# Mutating a minibinder against a Nitrospinota leucine-rich repeat protein

A loop phenylalanine, next to a run of charged residues, is the most distinctive feature of this site. The target is a leucine-rich repeat domain-containing protein from Nitrospinota, possibly just one domain of it, and the binder is an 86-residue miniprotein.

Target sequence: MSKVEKMLKENISEDGTVLNLRDKFLGLRGTMELAEKPALATVKKLVLPGNQCADEGAEALANSPYLGNVEMLNLNHNDIGDDGAIAIANSDKLPNLTSLSMFGNVIGDEGAKALAESPNSKKYIKLDLYKNQISAVGNKYLTESEMLKNCEELEIYRD

Starting binder: MSSSSRRRIRFYDDNDPEEDEEYEKDYRQYLSLRSLQKEVFRAAEKGLSDEEVREFLERLQEEYKDVLRERGLNIEEIYENALGFD

This is the structural model for those sequences.
């Protein structure tokens, strides 16, 4: 049994709907391995803050065939930049995602634009991009977005 | 053009000062943990001897002792995780 499988079994809720791997130091490779685990298929709340997954880890999650039930994704503090944010924004593998938190990453205006313009963002009730690298240009994309009109909690940095 | 009256937009400068201080502390801790993670993964890639590992972990424990204590993190566990993901 791999380290990731053991960690998953030890940290998943009894009904399989909540997985909390806060501060497990997965790195990009641990996150890539996690993204391939079928046990994620029952997960509705996926909590991964502080794992340094980087853009490649975010891309692996965005391409995972097993995140179809995820409603809340917490990727706070993971060194994710524009490429990772774009991958999440444009994924067709996250059909139920309504709460996305990416607080404390390194997302810039291009990532913000992708999140603001993606049709997937019509589903977001919460989008947390606080403590990123988004300038007034990126903030304008987000605040003027028709795709984010249903977003009740939009957390951004004001330039 | 429609705008949602339910939409909440939070800007950095609009935050409660106490809330900002908590976020800043959390962010500084994660910058420190990012530095620690980079050292750990670099060491795991090198394939250190047992004695080199012991000296490495003793140094990291001392260098990062405040963030490790405050976050309740164990340096040996962090290193073992990195080996398992490497």

That phenylalanine is the target's Phe25, and the binder's first and third helices lie against it. The first helix continues across the target's His77 and Phe103, while a short binder strand pairs with the target's strand around Leu154.

All structures and binding outcomes here are computational estimates, and none has been measured. Each mutant is built on and compared with the template, meaning the best design so far.

## Valine in place of Arg7

Valine in place of Arg7 is predicted to be harmless. In the loop before the binder's strand, arginine hydrogen-bonds to the backbone of the target's Leu142 and Thr143. Valine only grazes the target's Cys151, Glu152 and Leu154, and binder Arg8 loses a backbone bond to Glu152. These contacts seem dispensable, but without a gain the template stays.

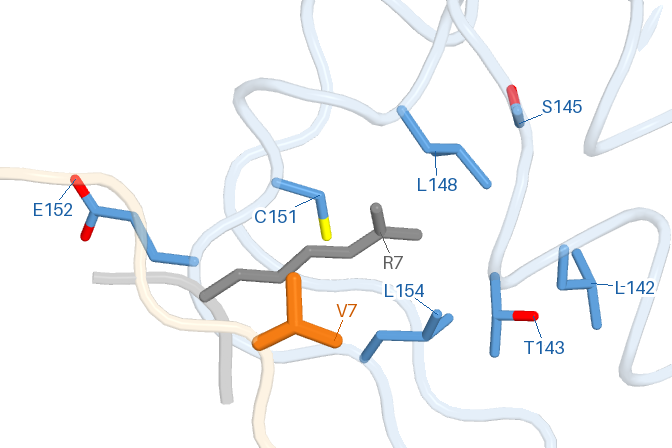
Valine in place of Arg7 near the target's Leu142, Thr143 and Leu154, with the old side chain gray, the new one orange and target residues blue. These views use one predicted model apiece and draw its polar contacts as dashes; only those that persist from model to model count as bonds in the text.

## Phenylalanine in place of Leu73

With phenylalanine in place of Leu73, the prediction is a harmful change. This loop leucine rests against the target's Asp23, whereas the mutant has no reliable modelled pose. A larger, rigid ring may not fit there, and leucine stays.

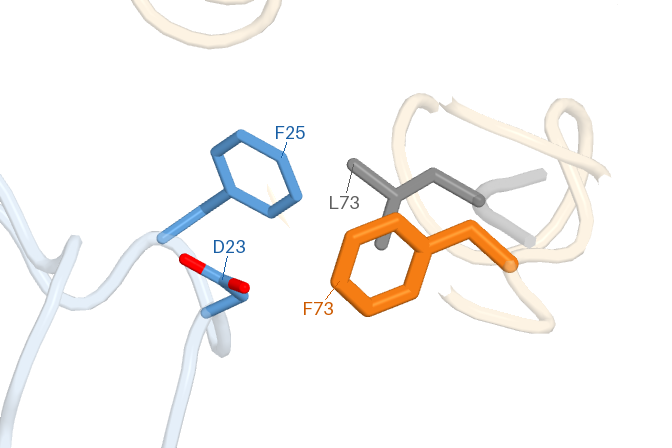
Phenylalanine in place of Leu73, with the target's Asp23 and Phe25.

## Tyrosine in place of Gly84

Tyrosine in place of Gly84 is predicted to be helpful. Glycine, in the third helix, hardly reaches the target's Lys3, but tyrosine packs against it. The ring probably covers the lysine's hydrocarbon stem, and replacing glycine may also steady the helix. This mutant becomes the template.

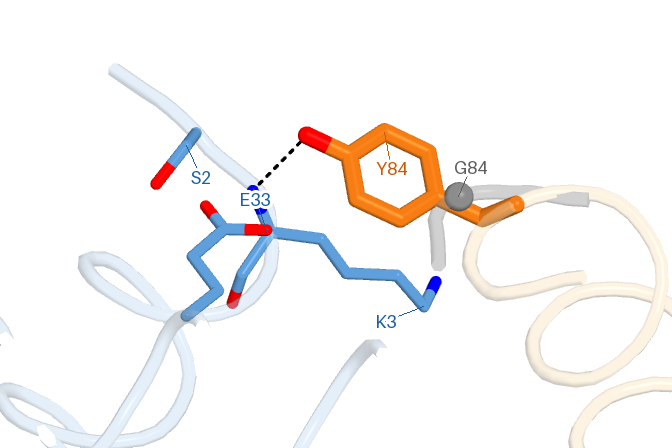
Tyrosine in place of Gly84, with the target's Ser2, Lys3 and Glu33.

## Glutamate in place of Arg71, tryptophan in place of Asn81

Together, glutamate in place of Arg71 and tryptophan in place of Asn81 are predicted to be very harmful. In the template, Arg71 of the second helix forms a salt bridge with the target's Asp23, though it also sits near the positive Arg22. Asn81 of the third helix hydrogen-bonds to the target's Lys3 and the Lys24 backbone.

The mutant cannot be placed with confidence and is dropped. Glutamate could repel Asp23 and tryptophan could crowd a polar spot, but the blame cannot be divided.

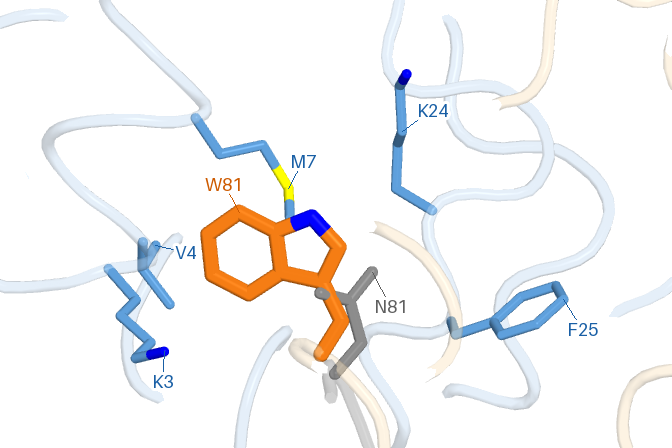
Tryptophan in place of Asn81, with the target's Lys3, Met7, Lys24 and Phe25.

## Arginine in place of Tyr12

Arginine in place of Tyr12 comes out as harmless in the prediction. Both residues, in the loop after the binder's strand, lean on the target's Tyr130 and Tyr157, although the mutant lacks a backbone bond to Ile156. Arginine's long chain and flat tip can plausibly stand in for a ring. The template is unchanged.

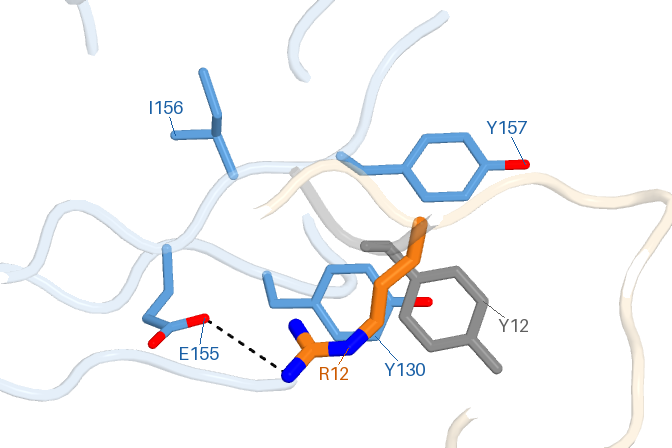
Arginine in place of Tyr12, with the target's Tyr130, Ile156 and Tyr157.

## Valine in place of Ala82

Valine in place of Ala82 is predicted to be very helpful. Alanine makes no lasting target contact from the third helix, while valine reaches Phe25. Burying more of that ring under nonpolar carbon is the likely benefit.

Elsewhere, binder Glu77 gains a salt bridge to the target's Lys24, binder Arg34 replaces Gln37 against the target's Gln52, and binder Tyr27 leaves the target's Lys131. Valine is carried forward.

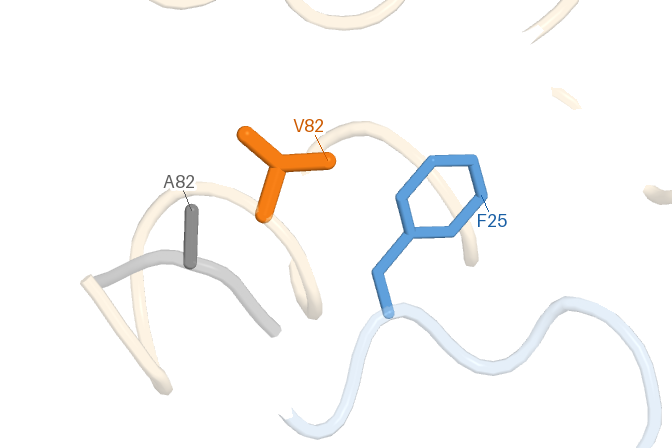
Valine in place of Ala82, with the target's Phe25.

## Glutamate in place of Arg10

Putting glutamate in place of Arg10 is expected to be harmless. Arginine, in the binder's strand, makes backbone bonds to the target's Leu154 and Ile156 and lies against Glu155. Glutamate keeps no stable contact, so the contacts do not explain the tolerance. The template keeps arginine.

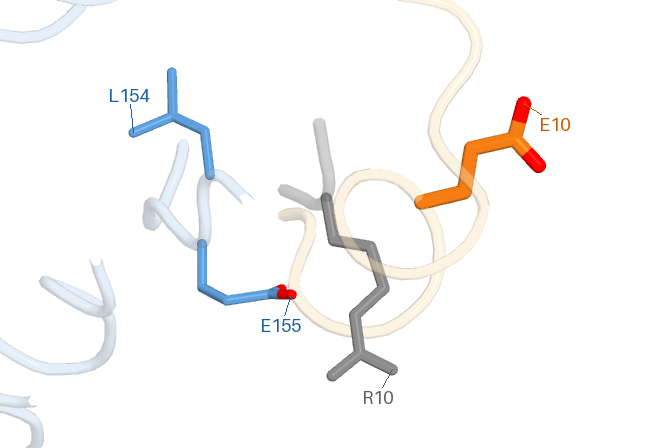
Glutamate in place of Arg10, with the target's Leu154 and Glu155.

## Asparagine in place of Val82

For asparagine in place of Val82, the predicted effect is severely harmful. Valine sits against the target's Phe25, and without it no trustworthy pose emerges. Asparagine is similar in size but polar, which suggests that this spot needs a hydrophobic side chain. Valine stays.

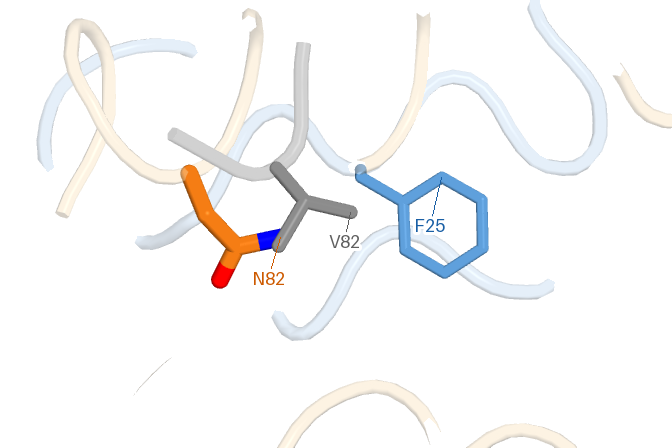
Asparagine in place of Val82, with the target's Phe25.

## Lysine in place of Arg8

Lysine in place of Arg8 is predicted to be harmless. It preserves the strand's backbone bonds to the target's Glu152 and Leu154, but loses arginine's packing against Glu153 and salt bridge to Glu155. That bridge apparently adds little, and the mutation is not adopted.

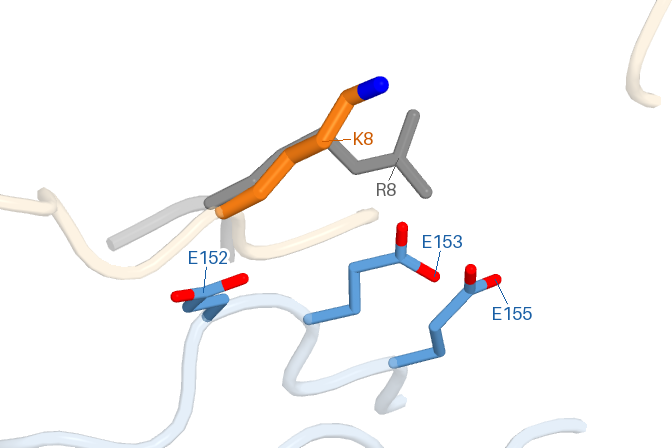
Lysine in place of Arg8, with the target's Glu152, Glu153 and Glu155.

## Asparagine in place of Asp14

The calculation finds asparagine in place of Asp14 harmless. In this comparison neither loop residue holds a steady target contact, so removing the charge probably costs little. Aspartate remains.

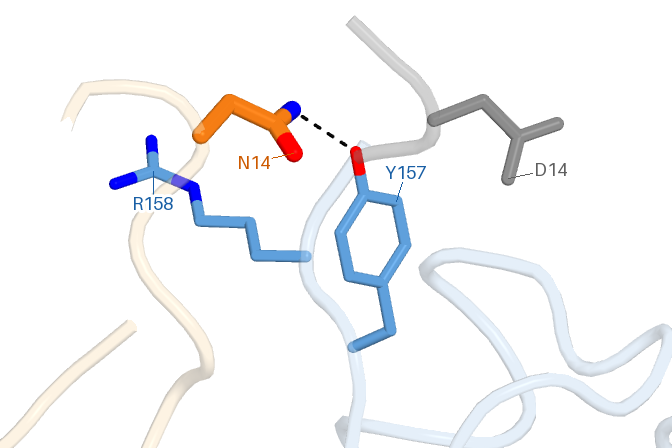
Asparagine in place of Asp14 near the target's Tyr157 and Arg158, with the old binder laid onto the new pose.

## Glutamine in place of Asn81

Glutamine in place of Asn81 is predicted to be harmful. It packs against the target's Lys3 and Met7, but gives up asparagine's hydrogen bonds to Lys3 and the Lys24 backbone. The extra carbon probably carries the amide past its partners.

Binder Glu77 and Ile9 also lose their contacts with the target's Lys24 and Ile156, while binder Asp14 gains a salt bridge to Arg158. Asparagine is retained.

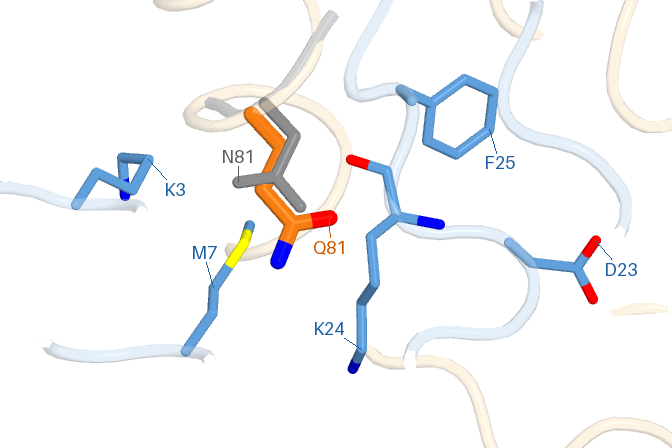
Glutamine in place of Asn81, with the target's Lys3, Met7 and Lys24.

## Methionine in place of Arg8

Methionine in place of Arg8 is a harmless swap in the model. The backbone bonds to the target's Glu152 and Leu154 survive, the contacts with Glu153 and Glu155 go, and binder Asp14 picks up the target's Arg158. Positive charge looks optional here, and the template stands.

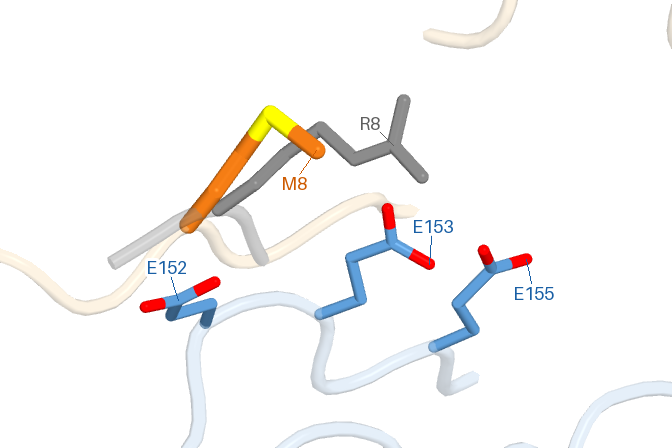
Methionine in place of Arg8, with the target's Glu152, Glu153 and Glu155.

## Histidine in place of Arg8

Histidine in place of Arg8 is likewise predicted to be harmless. It merely brushes the target from Cys151 to Leu154, losing both the salt bridge and the backbone pairing. Even the pairing at this position therefore seems expendable. Arginine stays.

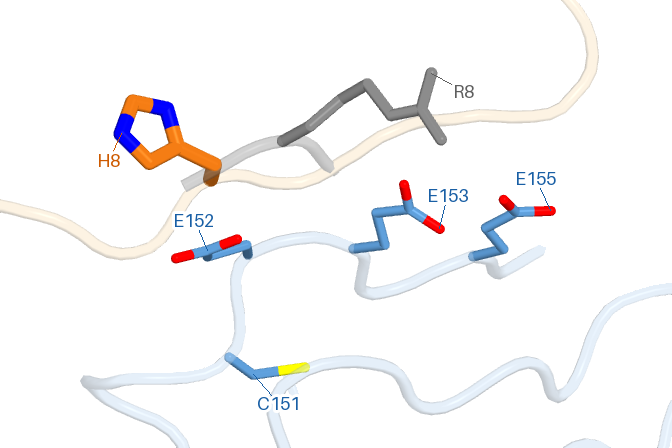
Histidine in place of Arg8, with the target's Cys151, Glu152, Glu153 and Glu155.

## Phenylalanine in place of Tyr12, lysine in place of Tyr23

Phenylalanine in place of Tyr12 and lysine in place of Tyr23 are jointly predicted to be helpful. Phe12 keeps the contact with the target's Tyr130 but not Tyr157. Lys23, in the first helix, still packs against the target's Phe103 and Tyr130, and adds salt bridges to Asp128 and Glu155.

Elsewhere, binder Tyr27 regains the target's Lys131, binder Ile9 leaves Ile156, and binder Glu19 approaches the like-charged Glu155. Lysine's nonpolar stem and charged tip suit this aromatic and acidic patch, but neither mutation is tested alone. Both enter the template.

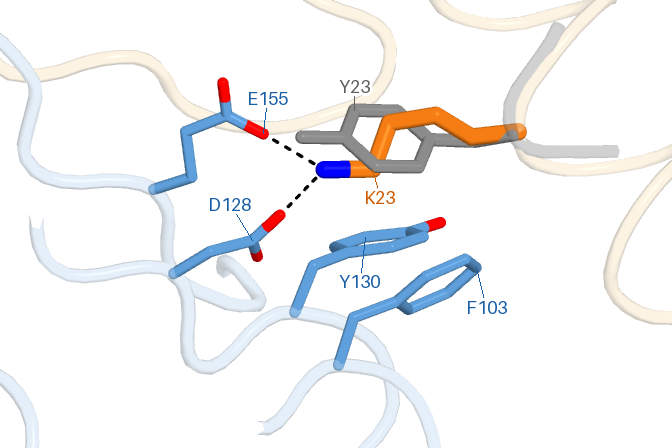
Lysine in place of Tyr23, with the target's Phe103, Asp128, Tyr130 and Glu155.

## Glycine in place of Arg10, phenylalanine in place of Tyr84

Combining glycine in place of Arg10 with phenylalanine in place of Tyr84 is predicted to be harmless. Glycine loses the strand pairing and the salt bridge to the target's Glu155, only skimming Tyr157 and Arg158. Phe84 still packs against the target's Lys3, and its backbone bonds to Arg29.

Binder Arg7 and Gln37 gain contacts with the target's Glu152 and Gln52, while binder Leu33 leaves Asp23. Gains and losses could be cancelling, and neither mutation is kept.

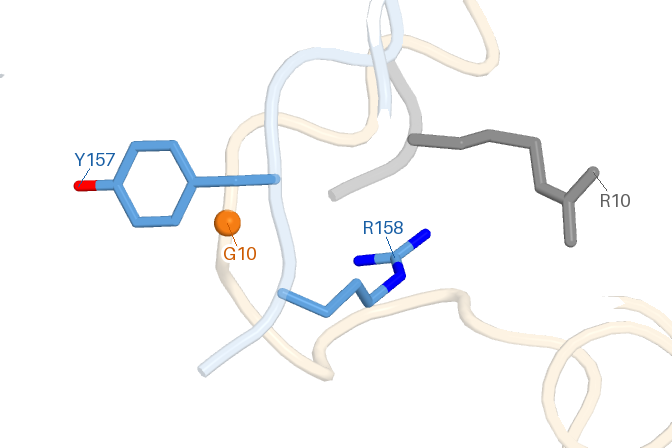
Glycine in place of Arg10 near the target's Tyr157 and Arg158, with the old binder laid onto the new pose.

## What the target wants

The best design carries Phe12, Lys23, Val82 and Tyr84. It has a confidently modelled interface and is predicted to bind far better than the start.

Final binder: MSSSSRRRIRFFDDNDPEEDEEKEKDYRQYLSLRSLQKEVFRAAEKGLSDEEVREFLERLQEEYKDVLRERGLNIEEIYENVLYFD

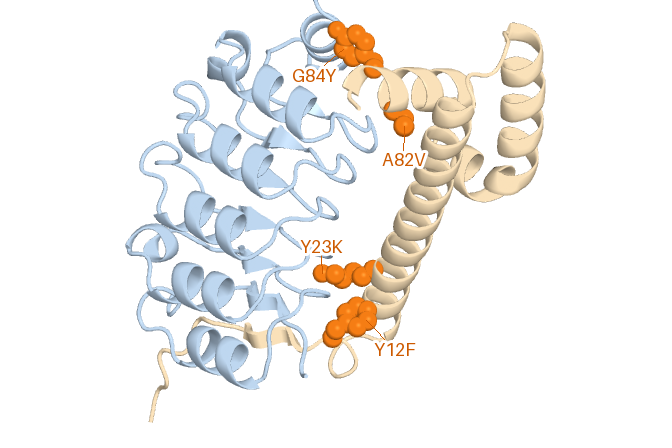
The final complex, with the target pale blue, the binder pale orange and side chains that differ from the start as orange spheres.

The predictions favor a closely fitted third helix: valine at binder position 82 against the target's Phe25, asparagine at 81 bonding to Lys3 and the Lys24 backbone, and an aromatic ring at 84 over Lys3. Binder Ile78 and Phe85 add hydrophobic packing there, though neither is varied. Lysine at 23 is favored beside the target's Asp128 and Glu155, at least together with phenylalanine at 12.

Binder positions 7, 8, 10, 12 and 14 tolerate the substitutions tried, despite some attractive contacts. The changes predicted to weaken binding, and so to avoid, are polar asparagine at 82, the longer glutamine at 81, bulky phenylalanine at 73, and glutamate at 71 combined with tryptophan at 81.